# A nanobody against a bacterial endonuclease, one substitution at a time

The nanobody covered a surface of a bacterial endonuclease built from helices, strands and loops, where aliphatic and aromatic side chains lay among lysines, glutamates and an arginine. All structures and outcomes described here were computed, and none was measured experimentally.

Target sequence: MHRKLSSNEIEAANRGEVSALLIRLGYQIYRPEADVDGVDLVLRQPSGDLVSVQLKSRLTVNWKLYGGRGIWMLFPGSPWDADEVRRWYLMPHDLLFQVMEKRHGHAPKWDGSWSVAKPAKDLLGFLEKTELRALR

Starting nanobody: QVQLAESGGGLVQPGGSLRLSCSASGGTSSIYEMGWYRQAPGKQRELVASIALFALGRTNYADSVKGRFTISRDNVEKRVYLEMNNLKPEDTAVYYCNAETVYGSYWGQGTQVTVSS

Co-folded model of the target and the binder:
């Protein structure tokens, strides 16, 4: 029996799924007391470095909200309800913004933001460099 | 513009070891991957090893160097290293540092590695 999930339930499911993946990969997860400056999580990487993270349900860049702040984006490469094992990506917002600006910044309606639930094949090829998966 | 500086090349006997280093400066915020390529005289430049600068640092190695060479990174200083062990005469080449960026590929001037008895 399948009921339609609310957006809040999907957000909770995404956070649960990626948290399990991060922990298995050796990250430590810290949640800020308050969401200031677009930071949903702080991660201690296996290297020991701390990074400030915005968790999204899809690839998202937004210069006004996240630009120039040292924020990393954490997002899946396919929608919650896709018929596939979801891959997750972690990379600096401003680098991702440069990629999306190069791809879309010529459009008349470009306003310094972009979001896509299912990135095109060539973009997914690039994103593989930032994929959260076990190293053997 | 990204600028790359290599060091650590030289002459070594077969079975020996060398460590190459590459530092990046300039517009380094656009770099997502760094690595090492090599070119022997009369041959095409070939990948030796690469490392992604984000997530867990996924690596790729040429089959000919697997188990002998190790790439590693220092993301704070935007530096990568290549530890080369059990060197063979066929490893003789000019080794180039590479950085892949949103805006294109950048290359160092190269450092000579010579493996000779």
């Amino acid at each position: 029996m399948h009921r339609k999930l609310s957006s809040n339930e999907i957000e909770a499911a995404n956070r649960g799924e990626v948290s399990a993946l991060l922990i298995r990969l050796g990250y430590q997860i810290y949640r800020p007391e308050a969401d200031v400056d677009g930071v949903d999580l702080v991660l201690r990487q296996p290297s020991g470095d701390l990074v400030s993270v915005q968790l999204k349900s899809r690839l998202t860049v937004n210069w006004k909200l996240y630009g120039g702040r040292g924020i990393w984006m954490l997002f899946p490469g396919s929608p919650w309800d896709a018929d596939e094992v979801r891959r997750w990506y972690l990379m600096p917002h401003d680098l991702l913004f440069q990629v999306m600006e190069k791809r879309h910044g010529h459009a008349p309606k470009w306003d310094g933001s972009w979001s896509v639930a299912k990135p095109a094949k060539d973009l997914l090829g690039f994103l593989e460099k930032t994929e959260l998966r076990a190293l053997r | 513009q990204v600028q790359l500086a290599e060091s650590g090349g030289g002459l070594v006997q077969p079975g020996g070891s060398l460590r190459l280093s590459c530092s990046a400066s300039g517009g380094t915020s656009s770099i997502y991957e760094m690595g090492w390529y090599r070119q022997a005289p009369g041959k095409q430049r070939e990948l030796v090893a690469s490392i992604a600068l984000f997530a867990l640092g996924r690596t790729n190695y040429a089959d000919s160097v697997k188990g002998r060479f190790t790439i590693s990174r220092d993301n704070v200083e935007k530096r990568v290293y290549l530890e080369m062990n059990n060197l063979k005469p066929e490893d003789t080449a000019v080794y180039y540092c590479n950085a892949e960026t949103v805006y294109g590929s950048y290359w160092g001037q190269g450092t000579q590695v010579t493996v000779s008895s």

Residues are numbered sequentially along each chain, without an antibody numbering scheme. In the starting model, the nanobody's CDR1 loop lay against the helical target residues Phe126 and Lys129, and CDR3 met the helix bearing Leu95, Gln98, Val99 and Lys102. CDR2 extended from the target's strand residues Trp72 and Pro92 to the loop containing Arg133 and Leu135. Each candidate was made from and compared with the reference, the best design so far, which at first was the starting nanobody.

## 1. Y32V

The CDR1 substitution Y32V was predicted to destabilize the complex strongly. Tyr32 had rested against the target's Phe126 and Lys129. Valine kept both neighbours and added Leu95, while elsewhere binder Val102 reached target Phe126 and binder Arg58 left target Leu135. These contacts do not readily explain so large a loss, although valine may have covered the helix less fully than an aromatic ring.

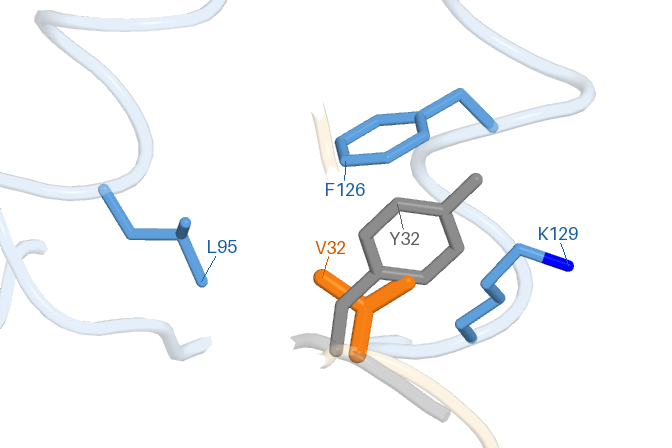
Y32V beside target Leu95, Phe126 and Lys129, with the old side chain in gray, the new one in orange and target residues in blue. Throughout, dashed lines are the polar contacts of just the one model drawn; the text follows the consensus of the predictions, so the two can differ.

## 2. V102T

V102T, in CDR3, ranked far worse than the reference. Val102 had fitted against target Leu95, Gln98 and Val99, with a backbone hydrogen bond to target Lys102. Threonine gained a hydrogen bond to Gln98 but lost Val99 and the bond to Lys102. The two side chains are similar in shape, so the cost probably came from putting a hydroxyl where a methyl group had suited the nonpolar surface.

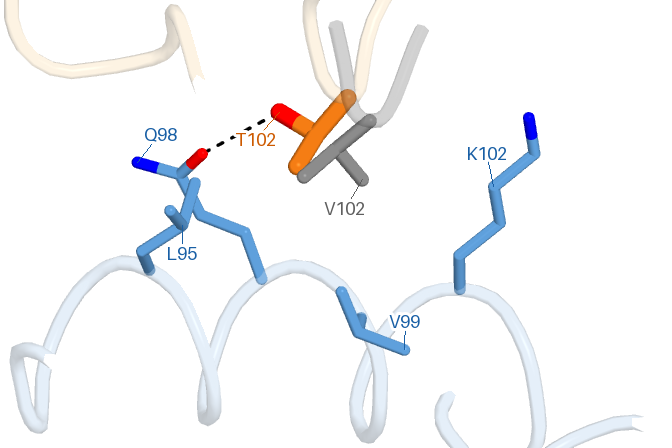
V102T with target Leu95, Gln98, Val99 and Lys102.

## 3. Y32P

Placing proline in CDR1, Y32P, brought a large predicted loss. Tyrosine had lain against target Phe126 and Lys129, but this candidate could not be placed reliably. Proline removes the ring and constrains the backbone, and either effect may have contributed.

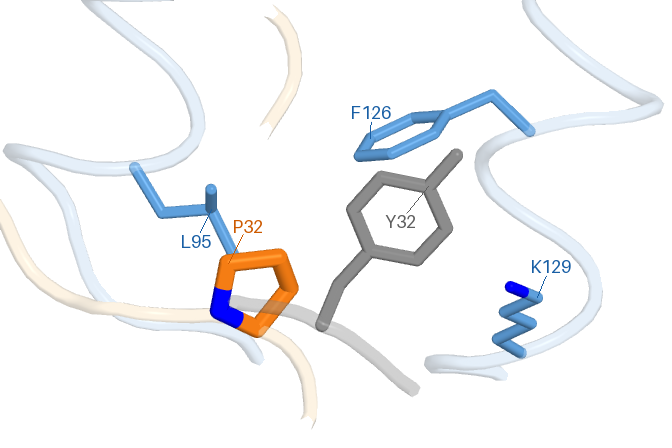
Y32P with target Leu95, Phe126 and Lys129.

## 4. G57E

G57E, in CDR2, was predicted to be deleterious. Glycine and glutamate both only grazed target Leu135, but other contacts shifted. Binder Phe54 exchanged target Trp72 for Lys129 and Thr130, and binder Arg58 gained a hydrogen bond to the backbone of target Glu131. Binder Glu33 and Ala55 lost their packing against target Lys129 and Thr130, respectively. Glycine's flexibility may have let the loop settle more favourably.

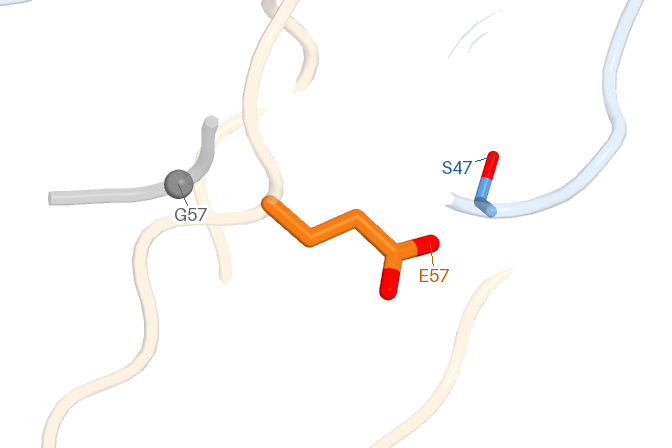
G57E with target Ser47.

## 5. L56A

Shortening a CDR2 side chain with L56A gave a candidate that ranked worse. Leu56 had nestled among the target's Leu25, Tyr27, Pro46 and Leu135, whereas alanine made no persistent contact. The substitution apparently gave up hydrophobic packing and supplied nothing in return.

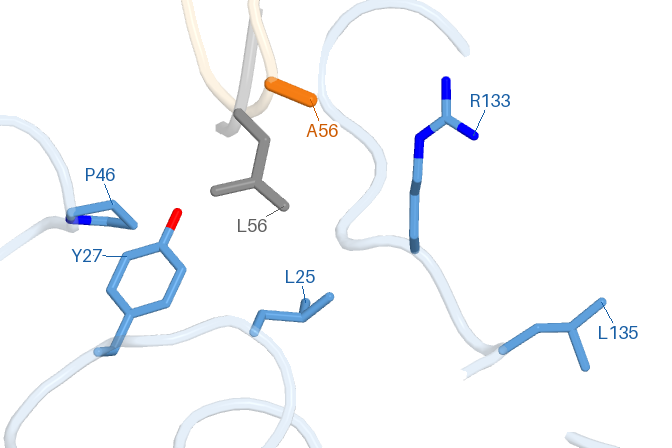
L56A with target Leu25, Tyr27, Pro46, Arg133 and Leu135.

## 6. I31V

The conservative CDR1 substitution I31V was predicted to be neutral and was not retained. Both side chains only brushed target Leu95, so the missing carbon probably had little role at the interface.

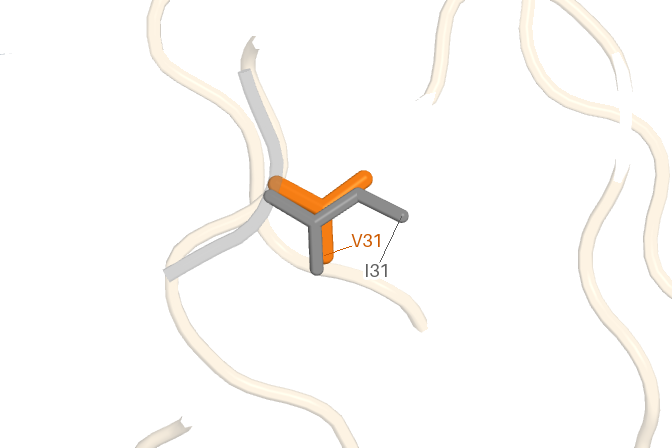
I31V, with no target residue near enough to be drawn.

## 7. E33Y

A large predicted loss followed E33Y in CDR1. Glu33 had lain alongside target Lys129 and formed a salt bridge with it, while the tyrosine candidate had no dependable binding pose. The lost negative charge, the added bulk or both could have been responsible.

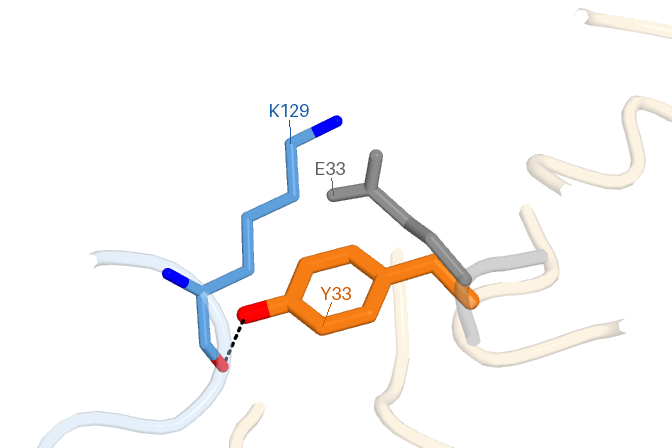
E33Y with target Lys129.

## 8. V102H

V102H was predicted to be strongly deleterious. Valine's fit against target Leu95, Gln98 and Val99 gave way to an uncertain placement of the nanobody. Histidine is larger and more polar, and together with the threonine result this suggested that the site suited a compact, nonpolar CDR3 side chain.

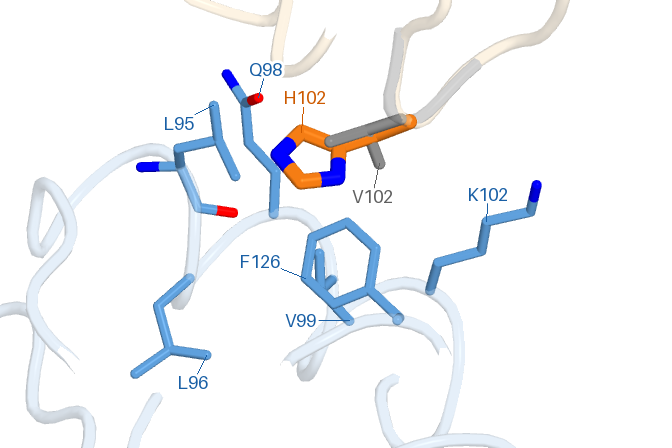
V102H laid onto the earlier design's pose, with target Leu95, Leu96, Gln98, Val99, Lys102 and Phe126.

## 9. R58T

With R58T in CDR2, the candidate ranked worse. Arg58 had leaned on target Arg133 and Leu135, despite bringing its positive charge close to that of Arg133. Threonine removed this like-charge pairing but held no lasting contact. The lost packing seems to have outweighed any electrostatic relief.

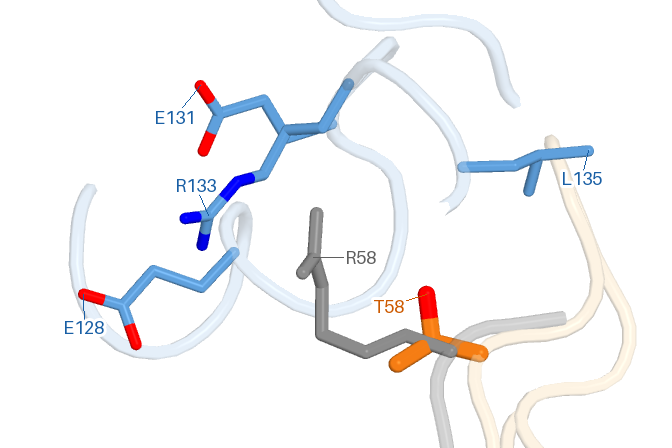
R58T with target Glu128, Glu131, Arg133 and Leu135.

## 10. L56W

Enlarging binder position 56 with L56W was predicted to destabilize the complex. Tryptophan stayed against target Tyr27 and Leu135, adding a hydrogen bond to Tyr27 and a backbone hydrogen bond with Gln45, but it lost Leu25 and Pro46. Packing also shifted at binder Glu33, Phe54, Ala55 and Val102, the last exchanging target Leu95 for Lys102. Accommodating the large ring may have disturbed the wider interface more than the new bonds could repay.

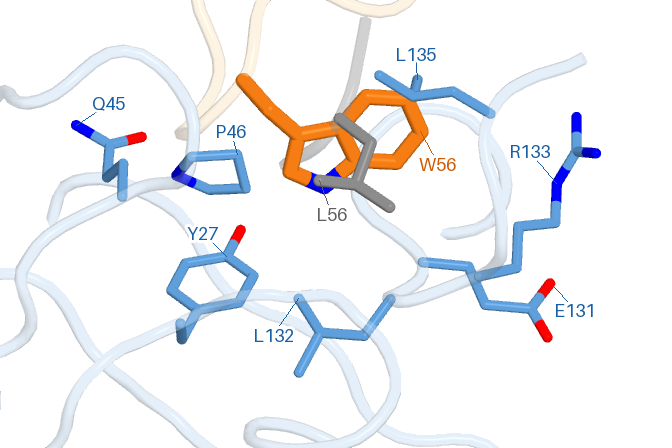
L56W with target residues including Tyr27, Gln45, Pro46 and Leu135.

## 11. L56S

L56S was predicted to stabilize the complex, and this candidate became the reference. Serine gave up leucine's contacts with target Leu25, Tyr27 and Pro46, kept Leu135, and hydrogen-bonded to the backbone of Glu131 and Arg133. Next to it, binder Ala55 gained packing against target Glu131 and Leu132.

Small size alone was an unlikely explanation, since alanine had ranked worse. The hydroxyl probably made the difference: loops often leave backbone groups free for hydrogen bonding, and a short polar side chain can engage them while letting its neighbours draw close.

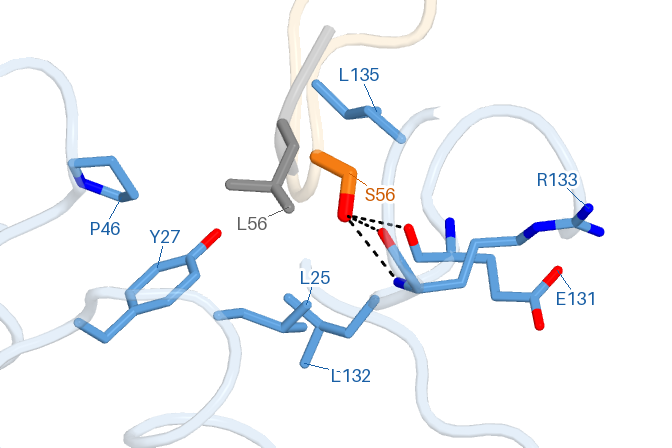
L56S with target Leu25, Tyr27, Pro46, Glu131, Leu132, Arg133 and Leu135.

## 12. E33S

E33S ranked far worse than the new reference carrying Ser56. The substitution removed the carboxylate that had paired with target Lys129, and no trustworthy pose emerged. Because a small replacement also fared badly, the bulk of tyrosine seemed less likely to explain the earlier loss here.

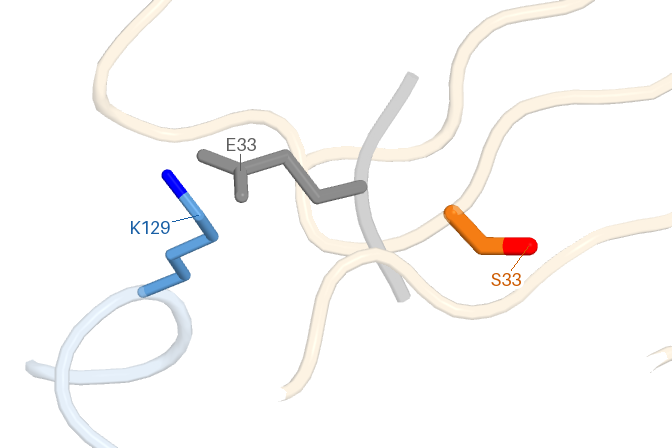
E33S with target Lys129.

## 13. E33Q

Exchanging the acid for its amide, E33Q, was predicted to destabilize the complex severely. Glutamine has nearly the shape of glutamate and can form hydrogen bonds, but it cannot make the salt bridge to target Lys129, and the pose was again uncertain. All three replacements thus pointed to negative charge as the important property at binder position 33.

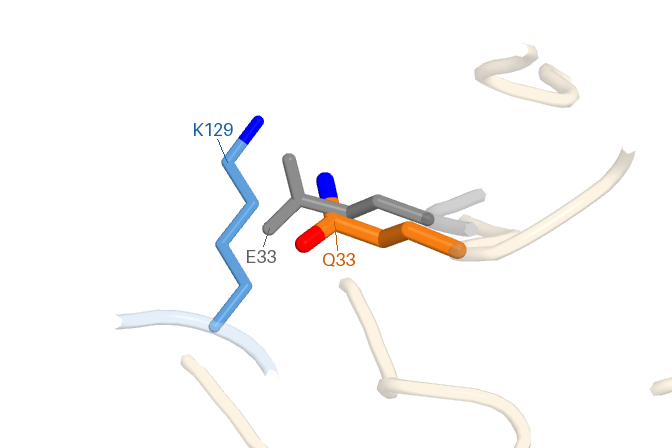
E33Q with target Lys129.

## 14. Y103R

The CDR3 substitution Y103R produced a predicted loss. Tyr103 had rested against target Gln98, which arginine scarcely reached. A flat ring probably covered this part of the helix better than a flexible, charged chain.

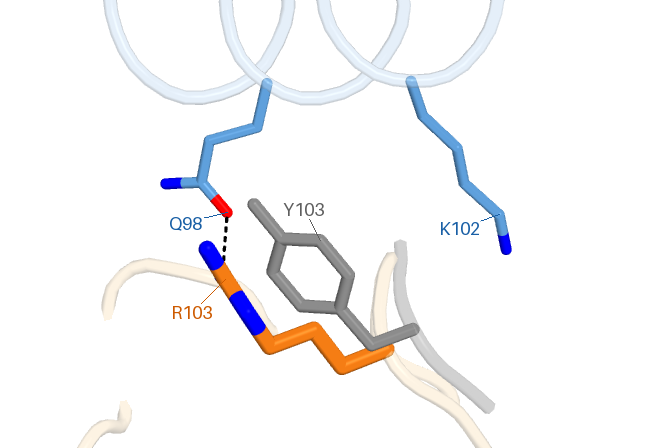
Y103R with target Gln98 and Lys102.

## 15. S29G

S29G, in CDR1, left the ranking essentially unchanged and was not carried forward. Serine and glycine each made only glancing contact with target Leu95 and Gln98, consistent with a position at the edge of the interface.

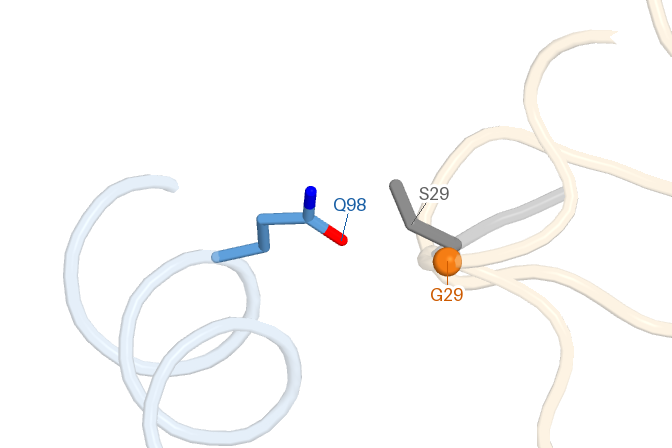
S29G with target Gln98.

## 16. F54D

Introducing an acid into CDR2 with F54D was predicted to be highly deleterious. In the reference, Phe54 sat against target Trp72, Met91, Pro92 and Leu95, whereas the aspartate candidate had no convincing placement. A short carboxylate is costly to remove from water and was presumably a poor match for this hydrophobic patch.

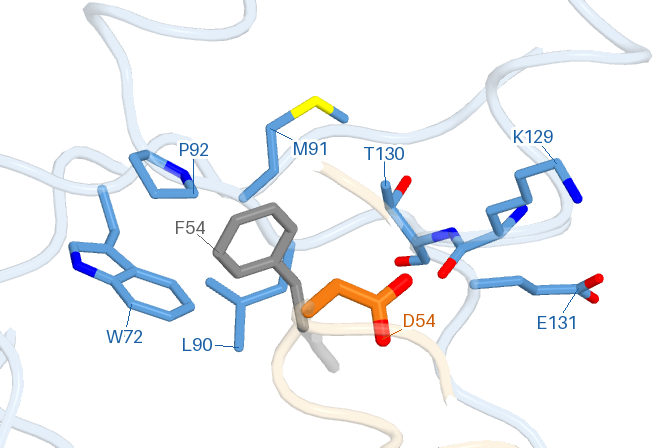
F54D laid onto the earlier design's pose, with target residues including Trp72, Leu90, Met91 and Pro92.

## 17. R58I

R58I gave a predicted gain and joined Ser56 in the reference. In the Ser56 background, binder Arg58 had formed a salt bridge with target Glu131 while still lying against the positively charged Arg133. Isoleucine lost the salt bridge but removed the like-charge pairing and packed against both Arg133 and Leu135. Threonine, tested before Ser56 was present, had also removed the charge but failed to hold contact. The benefit therefore probably depended on relieving repulsion while keeping enough nonpolar bulk to reach the target loop.

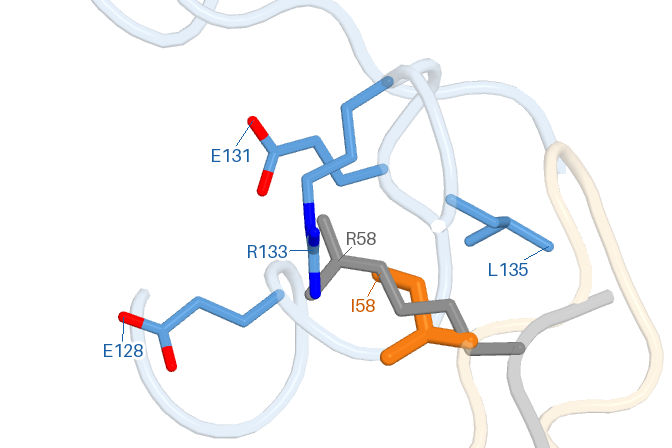
R58I with target Glu128, Glu131, Arg133 and Leu135.

## The final design

The best design was L56S+R58I. It ranked far better than the starting nanobody, and its interface was predicted with confidence.

Final sequence: QVQLAESGGGLVQPGGSLRLSCSASGGTSSIYEMGWYRQAPGKQRELVASIALFASGITNYADSVKGRFTISRDNVEKRVYLEMNNLKPEDTAVYYCNAETVYGSYWGQGTQVTVSS

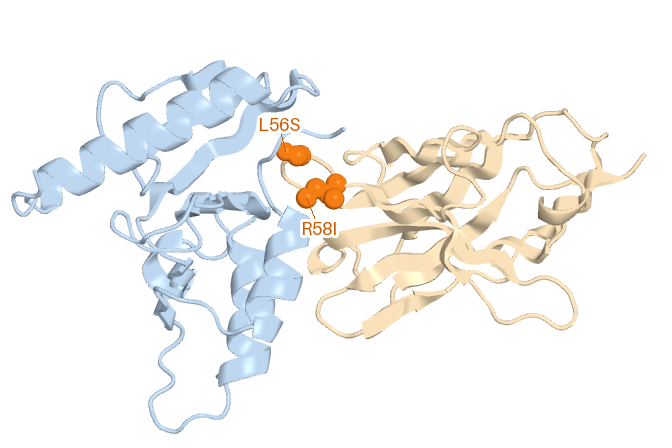
The final complex, with the target in pale blue, the nanobody in pale orange and the side chains of L56S+R58I as orange spheres.

## What this target wants from a binder

The predictions favoured keeping the binder's central contacts: a negative charge at position 33 for target Lys129, an aromatic ring at 32 against Phe126 and Lys129, a large hydrophobic group at 54 for the Trp72 patch, and a compact nonpolar residue at 102 against Leu95 and Val99. Every replacement tested at these positions brought a large predicted loss. Binder Tyr103 and Gly57 were also preferred to the single charged alternative tried at each, while positions 29 and 31 tolerated small changes.

The predicted gains came where CDR2 met the target loop from Glu131 to Leu135. There the models favoured a small hydroxyl-bearing residue at binder position 56 to engage the target backbone, and an uncharged hydrophobic one at 58 to cover Arg133 and Leu135. They argued against neutralizing binder Glu33, removing the ring at 32, adding polarity at 54 or 102, enlarging 56 to tryptophan, or shortening 56 or 58 without providing a contact in return.